Designing a minibinder against prefoldin subunit alpha

The target is prefoldin subunit alpha from Euryarchaeota.

Target sequence: MAGEEEAIRRLSSELNYLNEQSKVISNNLSLLSSHRNELALSKITLEGLKGVKQGNEILIPIGAGSFVKGTISDVNTVITTLARDVTIERSIDETITKLDETLKEVEKNLGQNEATLQNISARMNEIEMQAEEILQKKQ

Starting binder sequence: MSEREEKIRKQAKALIRYAKEEKLDPEELQQIKVAVAFLLQAGSSDLSEEVFQELLEELKKLS

The predicted pose of the binder on its target:
Amino acid sequence: MAGEEEAIRRLSSELNYLNEQSKVISNNLSLLSSHRNELALSKITLEGLKGVKQGNEILIPIGAGSFVKGTISDVNTVITTLARDVTIERSIDETITKLDETLKEVEKNLGQNEATLQNISARMNEIEMQAEEILQKKQ
Amino acid sequence: MSEREEKIRKQAKALIRYAKEEKLDPEELQQIKVAVAFLLQAGSSDLSEEVFQELLEELKKLS
């Protein structure tokens, strides 16, 4: 009786802990996915701009299905922010390379967090089964 | 899905479909690709991750 109550209490505490860790990991996955999307979109935009020659028109969306025509004053470089209030000019090709490097790191971190979440879920299932077995013996 | 999100999705898909079907020359294709990319950047806060990723993958395929 007392030993079974203590065991259930320990399992419940571990389950609560794992549930909270699961929420933290899920939050990290959401933030990493958003970051991946930003990087991927920036890369595709720069790849699209590489084909734009000086003076060629681009279409800038202004909403409601309308666009204005524009040109890019510098088709070779982008202004990149390194830190708050610190910017540099960098070639489009170098910027794409840097984006690819960061994308690989984000994808690796996504994979690691996904694996951790799977492990947490499996352990939570084990705990629930162990608690259910104890409660059935108590009938 | 929000009404704003659905409008952005439909607009982006229409531009992508047009680019696939009309056999645009390289300059015209470039203009459409950049326009879709800018549309996604301007609308990104209104898009769910799932819709954003769907559109991004379709944009990648235009190359």

All structures and binding outcomes described here are computed predictions, not measurements.

What happens with Ser44Leu, which replaces a serine in the binder's second helix that has no steady contact with the target?

Result: The change is expected to help, and this variant becomes the running best. Leu44 rests against target Glu38 and Leu41, although binder Leu56 loses contact with target Leu41. The longer, nonpolar side chain probably covers surface that serine cannot reach.

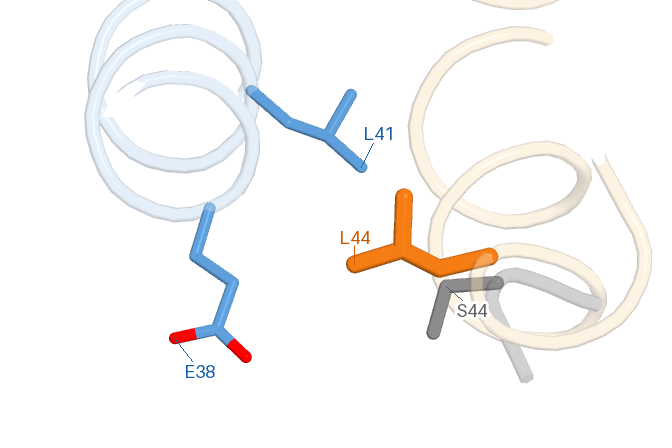
Ser44Leu, with the old side chain in gray, the new one in orange, and target Glu38 and Leu41 in blue. The close-ups each come from a single predicted structure, whose polar contacts are dashed; the description keeps to bonds found in a majority of the models.

Binder Ala37, also in the second helix, sits against target Thr45. What does Ala37Val do?

Result: It is expected to hurt badly, and no reliable bound arrangement emerges. The space may be too tight for branched valine, which also favors helices less than alanine does.

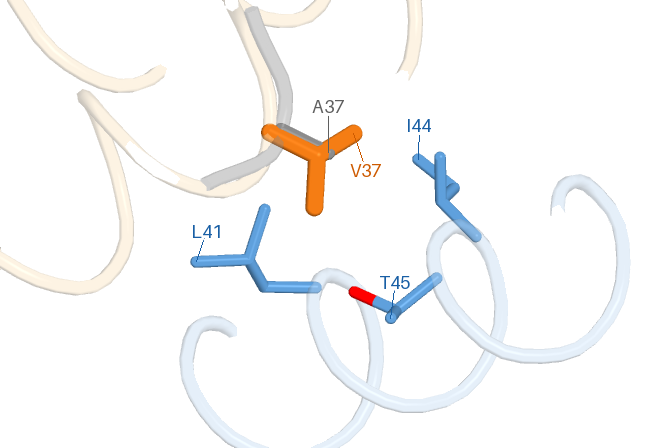
Ala37Val with target Leu41, Ile44 and Thr45.

Next door, binder Phe38 touches Thr45 on a target helix and Ile58, Ile60 and Pro61 on a target strand. How does Phe38Asn fare?

Result: This change is expected to hurt greatly, leaving the binder's placement uncertain. A small polar amide probably cannot replace a ring in this largely hydrophobic patch.

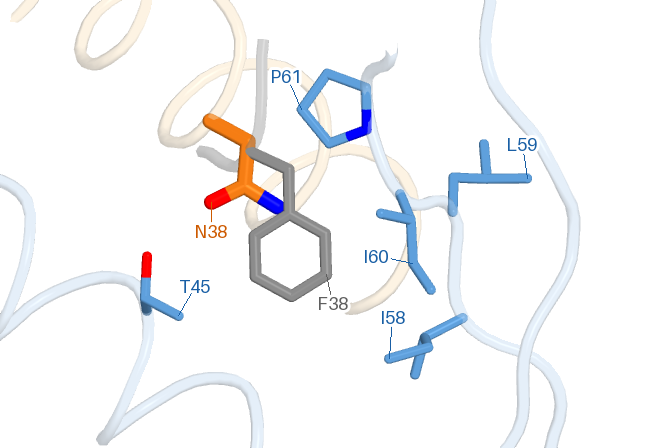
Phe38Asn with target Thr45 and Ile58 through Pro61.

Binder Leu40, in the second helix, leans on target Leu41. What follows from Leu40Trp?

Result: Tryptophan is expected to hurt severely. There is no dependable model of the complex to inspect, but the broad ring may crowd the target helix.

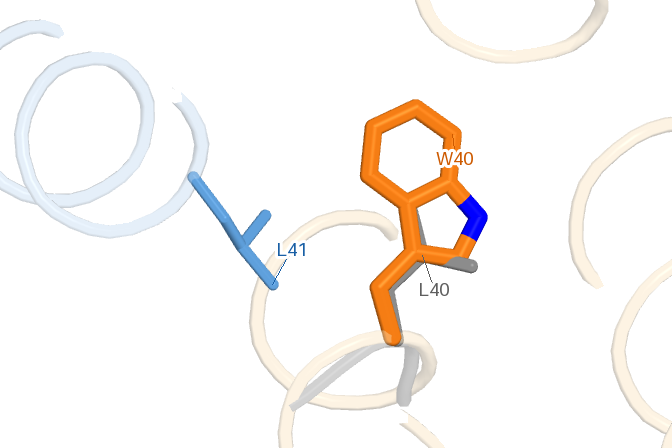
Leu40Trp with target Leu41.

Earlier in the same binder helix, Val34 meets target Gly48 and Leu49. What is the effect of Val34Ser?

Result: It is expected to hurt a great deal, and the binder cannot be placed with confidence. Serine likely gives up the nonpolar bulk that fills the space beside the target glycine.

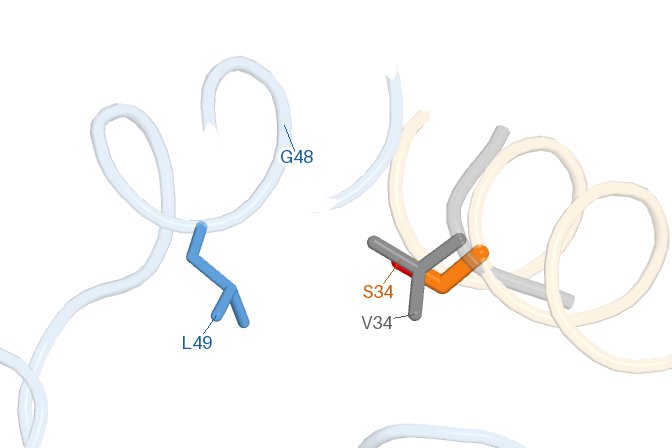
Val34Ser with target Gly48 and Leu49.

What if that valine, against target Gly48 and Leu49, undergoes Val34Ile instead?

Result: Isoleucine is expected to help, and it joins Leu44 in the running best. It keeps both contacts and reaches target Ile58, suggesting that its extra carbon fills a gap between helix and strand. Elsewhere, binder Leu15 meets target Phe67 and binder Glu27 meets target Asn56, while binder Leu44 leaves target Leu41.

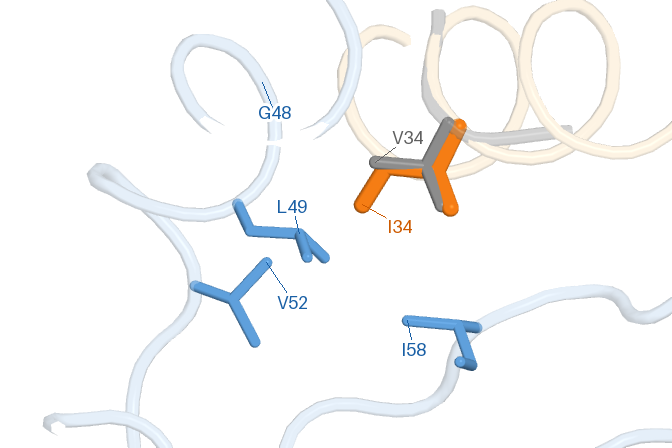
Val34Ile with target Gly48, Leu49, Val52 and Ile58.

Phe38Tyr adds a hydroxyl to the binder ring that touches target Thr45, Ile58, Ile60 and Pro61. How does the interface respond?

Result: The change is expected to hurt badly. Tyrosine retains only target Ile60 and Pro61, and binder Gln30 loses its hold on target Gly48, Gly51 and Val52. New contacts from binder Gln41 and Leu44 do not compensate. The hydroxyl may be hard to bury, forcing the binder to shift.

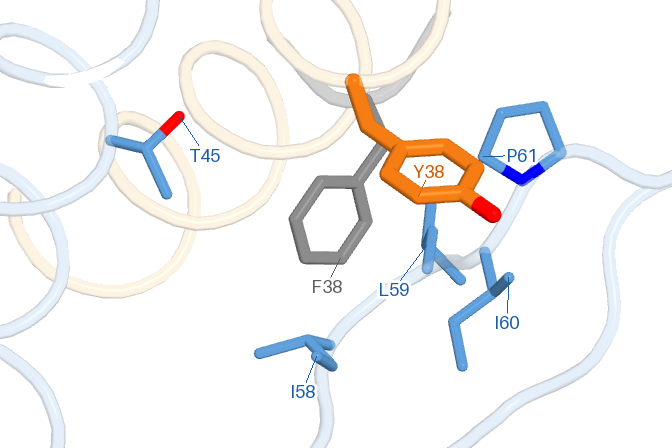
Phe38Tyr with target Thr45 and Ile58 through Pro61.

What comes of Ala37Gly, which removes the binder methyl group lying against target Thr45?

Result: Glycine is expected to hurt. It only grazes target Leu41 and Thr45, binder Leu15 leaves target Phe67, and binder Glu49 loses its hydrogen bond to target Ser33. Taken with the valine variant, this suggests that alanine offers a suitable size along with helix stability.

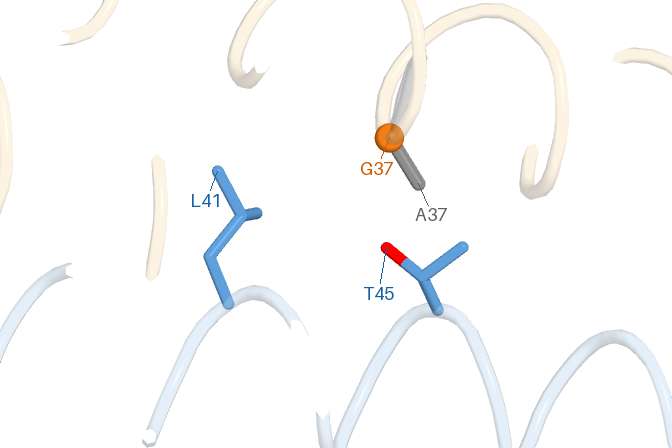
Ala37Gly with target Leu41 and Thr45.

In the binder's third helix, Leu56 contacts target Ile44. What does Leu56Gln bring?

Result: This variant is expected to hurt binding. Glutamine still touches target Ile44, but binder Lys60 no longer does, and binder Leu15 and Glu49 lose the same contacts as in the previous variant. A polar amide is probably a poorer partner for isoleucine.

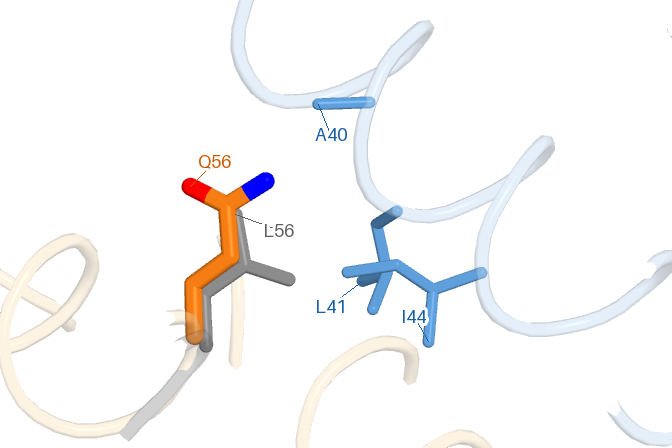
Leu56Gln with target Ala40, Leu41 and Ile44.

Back in the second helix, binder Ala35 lies against target Leu59 and Phe67. How does Ala35Ser turn out?

Result: The change is expected to help and is carried into the running best. Ser35 gives up target Phe67 but stays against Leu59 and hydrogen bonds to its backbone. In the binder's first helix, Gln11 bonds to the backbone of target Gly65 and replaces binder Leu15 against Phe67. These gains plausibly outweigh binder Gln30 losing its bond to target Gly48 and its contact with Val52.

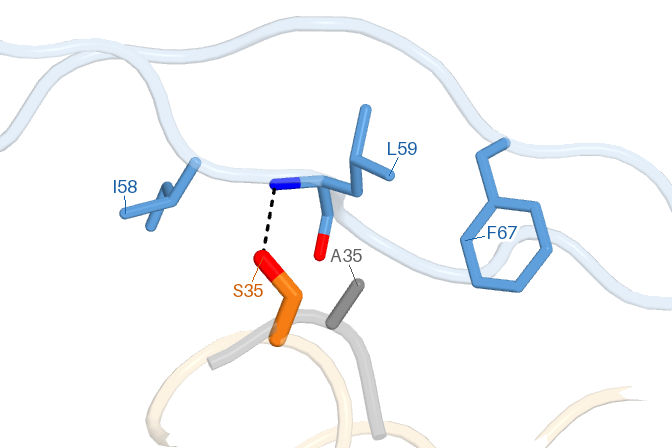
Ala35Ser with target Ile58, Leu59 and Phe67.

One turn along, binder Leu39 also touches target Phe67. What happens with Leu39Asn?

Result: Asparagine is expected to hurt greatly. It merely brushes target Pro61, while binder Gln11 fits less closely against target Gly65 and binder Gln31 loses a hydrogen bond to target Asn56. The target's aromatic ring likely prefers a hydrophobic neighbor.

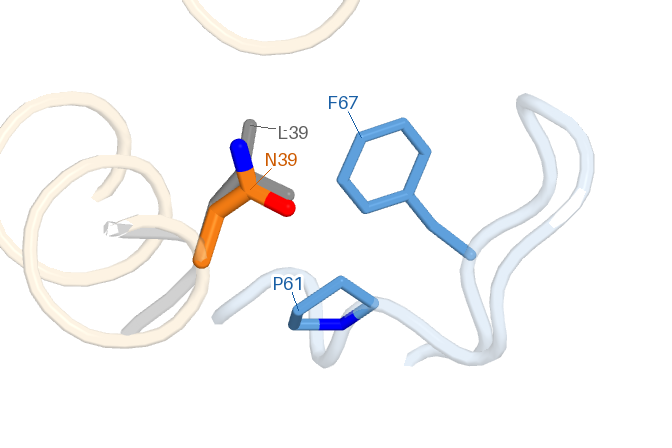
Leu39Asn with target Pro61 and Phe67.

With Ser35 in place, binder Phe38 contacts target Thr45, Ile58 and Pro61. What does Phe38Tyr do in this setting?

Result: Once more it is expected to hurt badly. Tyrosine sits on target Ile60 and Pro61, away from Thr45 and Ile58. Binder Gln11 releases target Gly65, and binder Gln31 loses its bond to target Asn56. The repeat suggests that the site itself disfavors the hydroxyl.

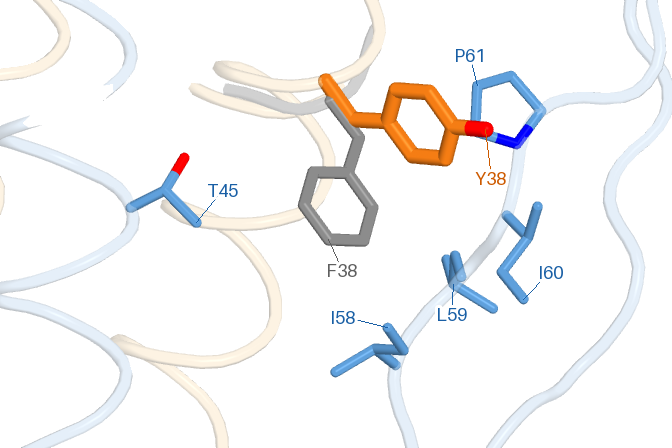
Phe38Tyr with target Thr45 and Ile58 through Pro61.

Binder Ile34 now nestles among target Thr45, Gly48, Leu49, Val52 and Ile58. How does Ile34Tyr compare?

Result: Tyrosine is expected to hurt severely, and no trustworthy bound structure results. Its long, rigid ring probably fits this hollow poorly.

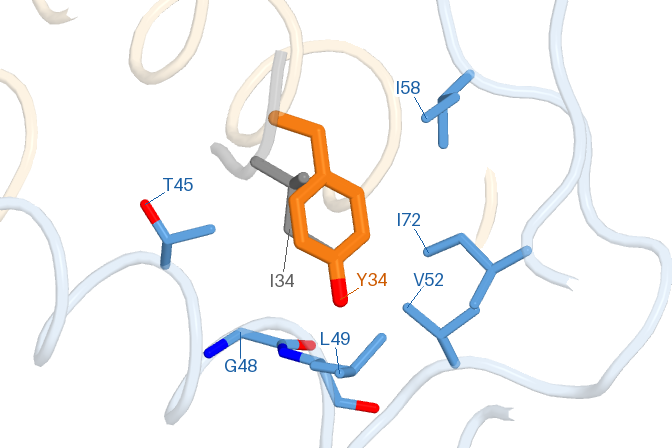
Ile34Tyr with target Thr45, Gly48, Leu49, Val52, Ile58 and Ile72.

What about Ile34Val, which returns the binder's starting residue to those same target neighbors?

Result: The reversal is expected to hurt a great deal. Valine keeps target Gly48, Leu49 and Ile58 but misses Thr45 and Val52, and binder Gln11 parts from target Gly65 and Phe67. Contacts regained by binder Ala37, Leu56 and Lys60 do not make up for it. Valine seems to underfill the hollow.

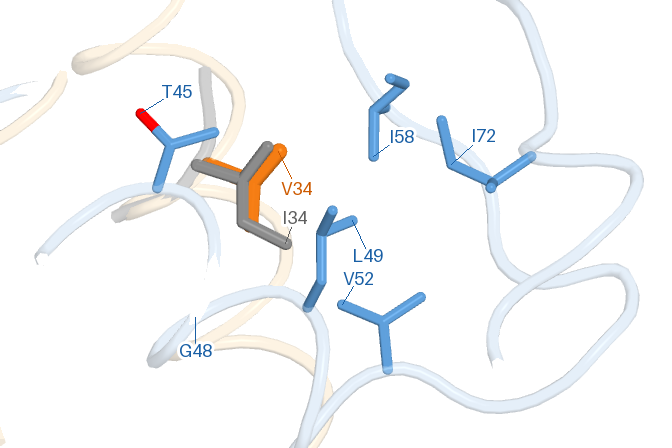
Ile34Val with target Thr45, Gly48, Leu49, Val52, Ile58 and Ile72.

And how does Ile34Trp fare in the binder isoleucine's place between target helix and strand?

Result: It is expected to hurt greatly, even though tryptophan keeps all of isoleucine's partners and hydrogen bonds to the backbone of target Thr45. Its own contacts do not explain the outcome. Binder Gln31 and Ser35 gain contacts, but binder Gln11 loses target Gly65 and Phe67, so the bulk may displace the first helix.

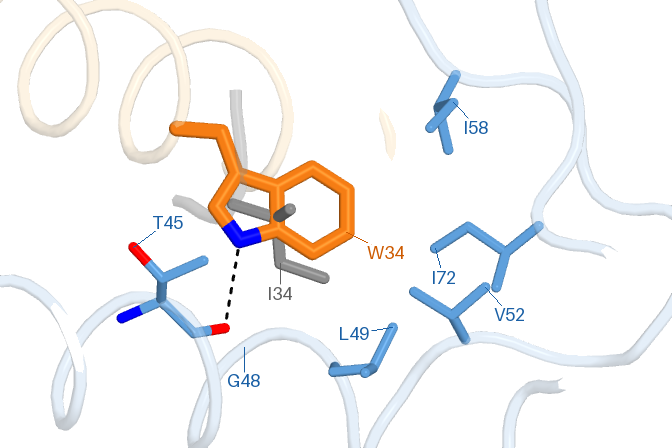
Ile34Trp with target Thr45, Gly48, Leu49, Val52, Ile58 and Ile72.

Early in the second helix, binder Gln30 lies over target Gly48 and Gly51. What is the effect of Gln30Ser?

Result: Serine is expected to help, and this variant becomes the running best. It touches the same glycines, while binder Gln31 loses its hydrogen bond to target Asn56, so the contacts offer no clear explanation. A short side chain may simply settle more easily against this flat surface.

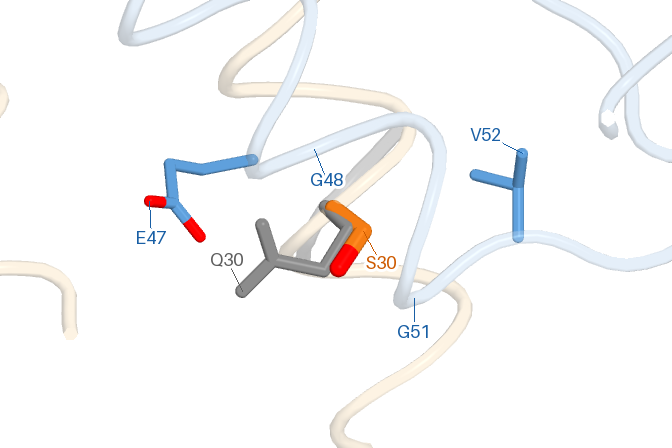
Gln30Ser with target Glu47, Gly48, Gly51 and Val52.

With Ser30 present, binder Leu39 still rests on target Phe67. What does Leu39Asn do now?

Result: The change is expected to hurt. Asparagine keeps the Phe67 contact this time, but binder Gln11 loosens against target Gly65 and binder Ile34 loses target Thr45. Touching the ring is apparently not enough, and nonpolar character probably matters.

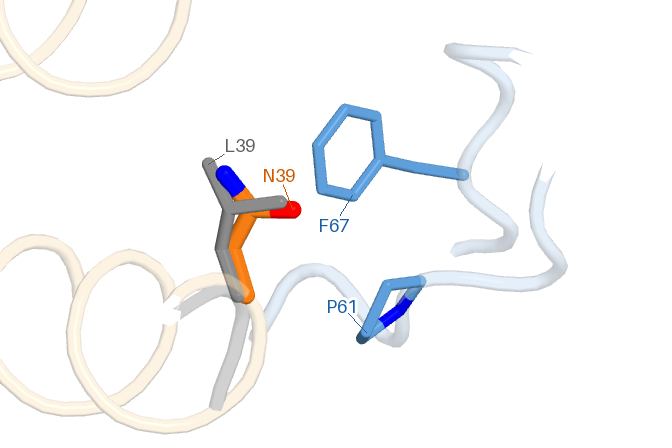
Leu39Asn with target Pro61 and Phe67.

The best design overall carries Gln30Ser, Val34Ile, Ala35Ser and Ser44Leu, which together are expected to help greatly compared with the start.

Final binder sequence: MSEREEKIRKQAKALIRYAKEEKLDPEELSQIKISVAFLLQAGLSDLSEEVFQELLEELKKLS

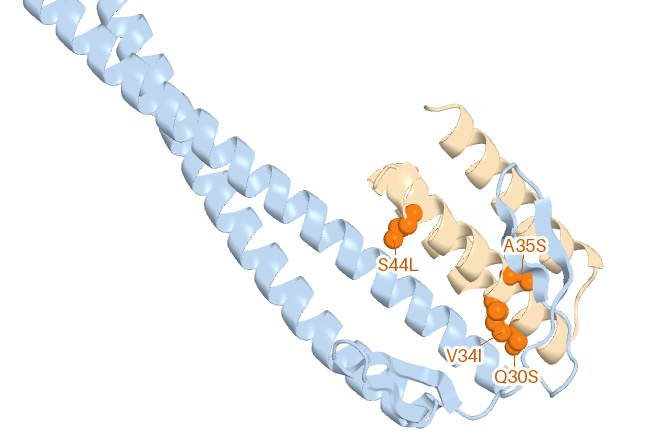
The final complex, with the target in pale blue, the binder in pale orange, and side chains that differ from the start as orange spheres.

The predictions favor a binder whose second helix carries the interface with closely fitted nonpolar side chains. Binder Ile34 fills the hollow between the target's helix and Ile58, and binder Phe38 covers target Ile58, Ile60 and Pro61. Binder leucines at 39, 40 and 44 extend this surface, meeting target Phe67, Leu41 and the Asn37 and Glu38 pair, respectively. Alanine is preferred at binder position 37 and leucine at 56, although neither keeps a steady target contact in the final model.

Around that core, the predictions favor small polar residues where the target's backbone is accessible: binder Ser30 over target Gly48 and Gly51, and binder Ser35 bonded to target Leu59. The final model also has binder Gln11 bonded to target Gly65, and salt bridges from binder Glu27 to target Lys53 and binder Glu49 to target Arg36, though no variant tests these directly. In the binder, the predictions argue against smaller or aromatic residues at 34, glycine or valine at 37, tyrosine at 38, tryptophan at 40, and polar amides at 38, 39 or 56.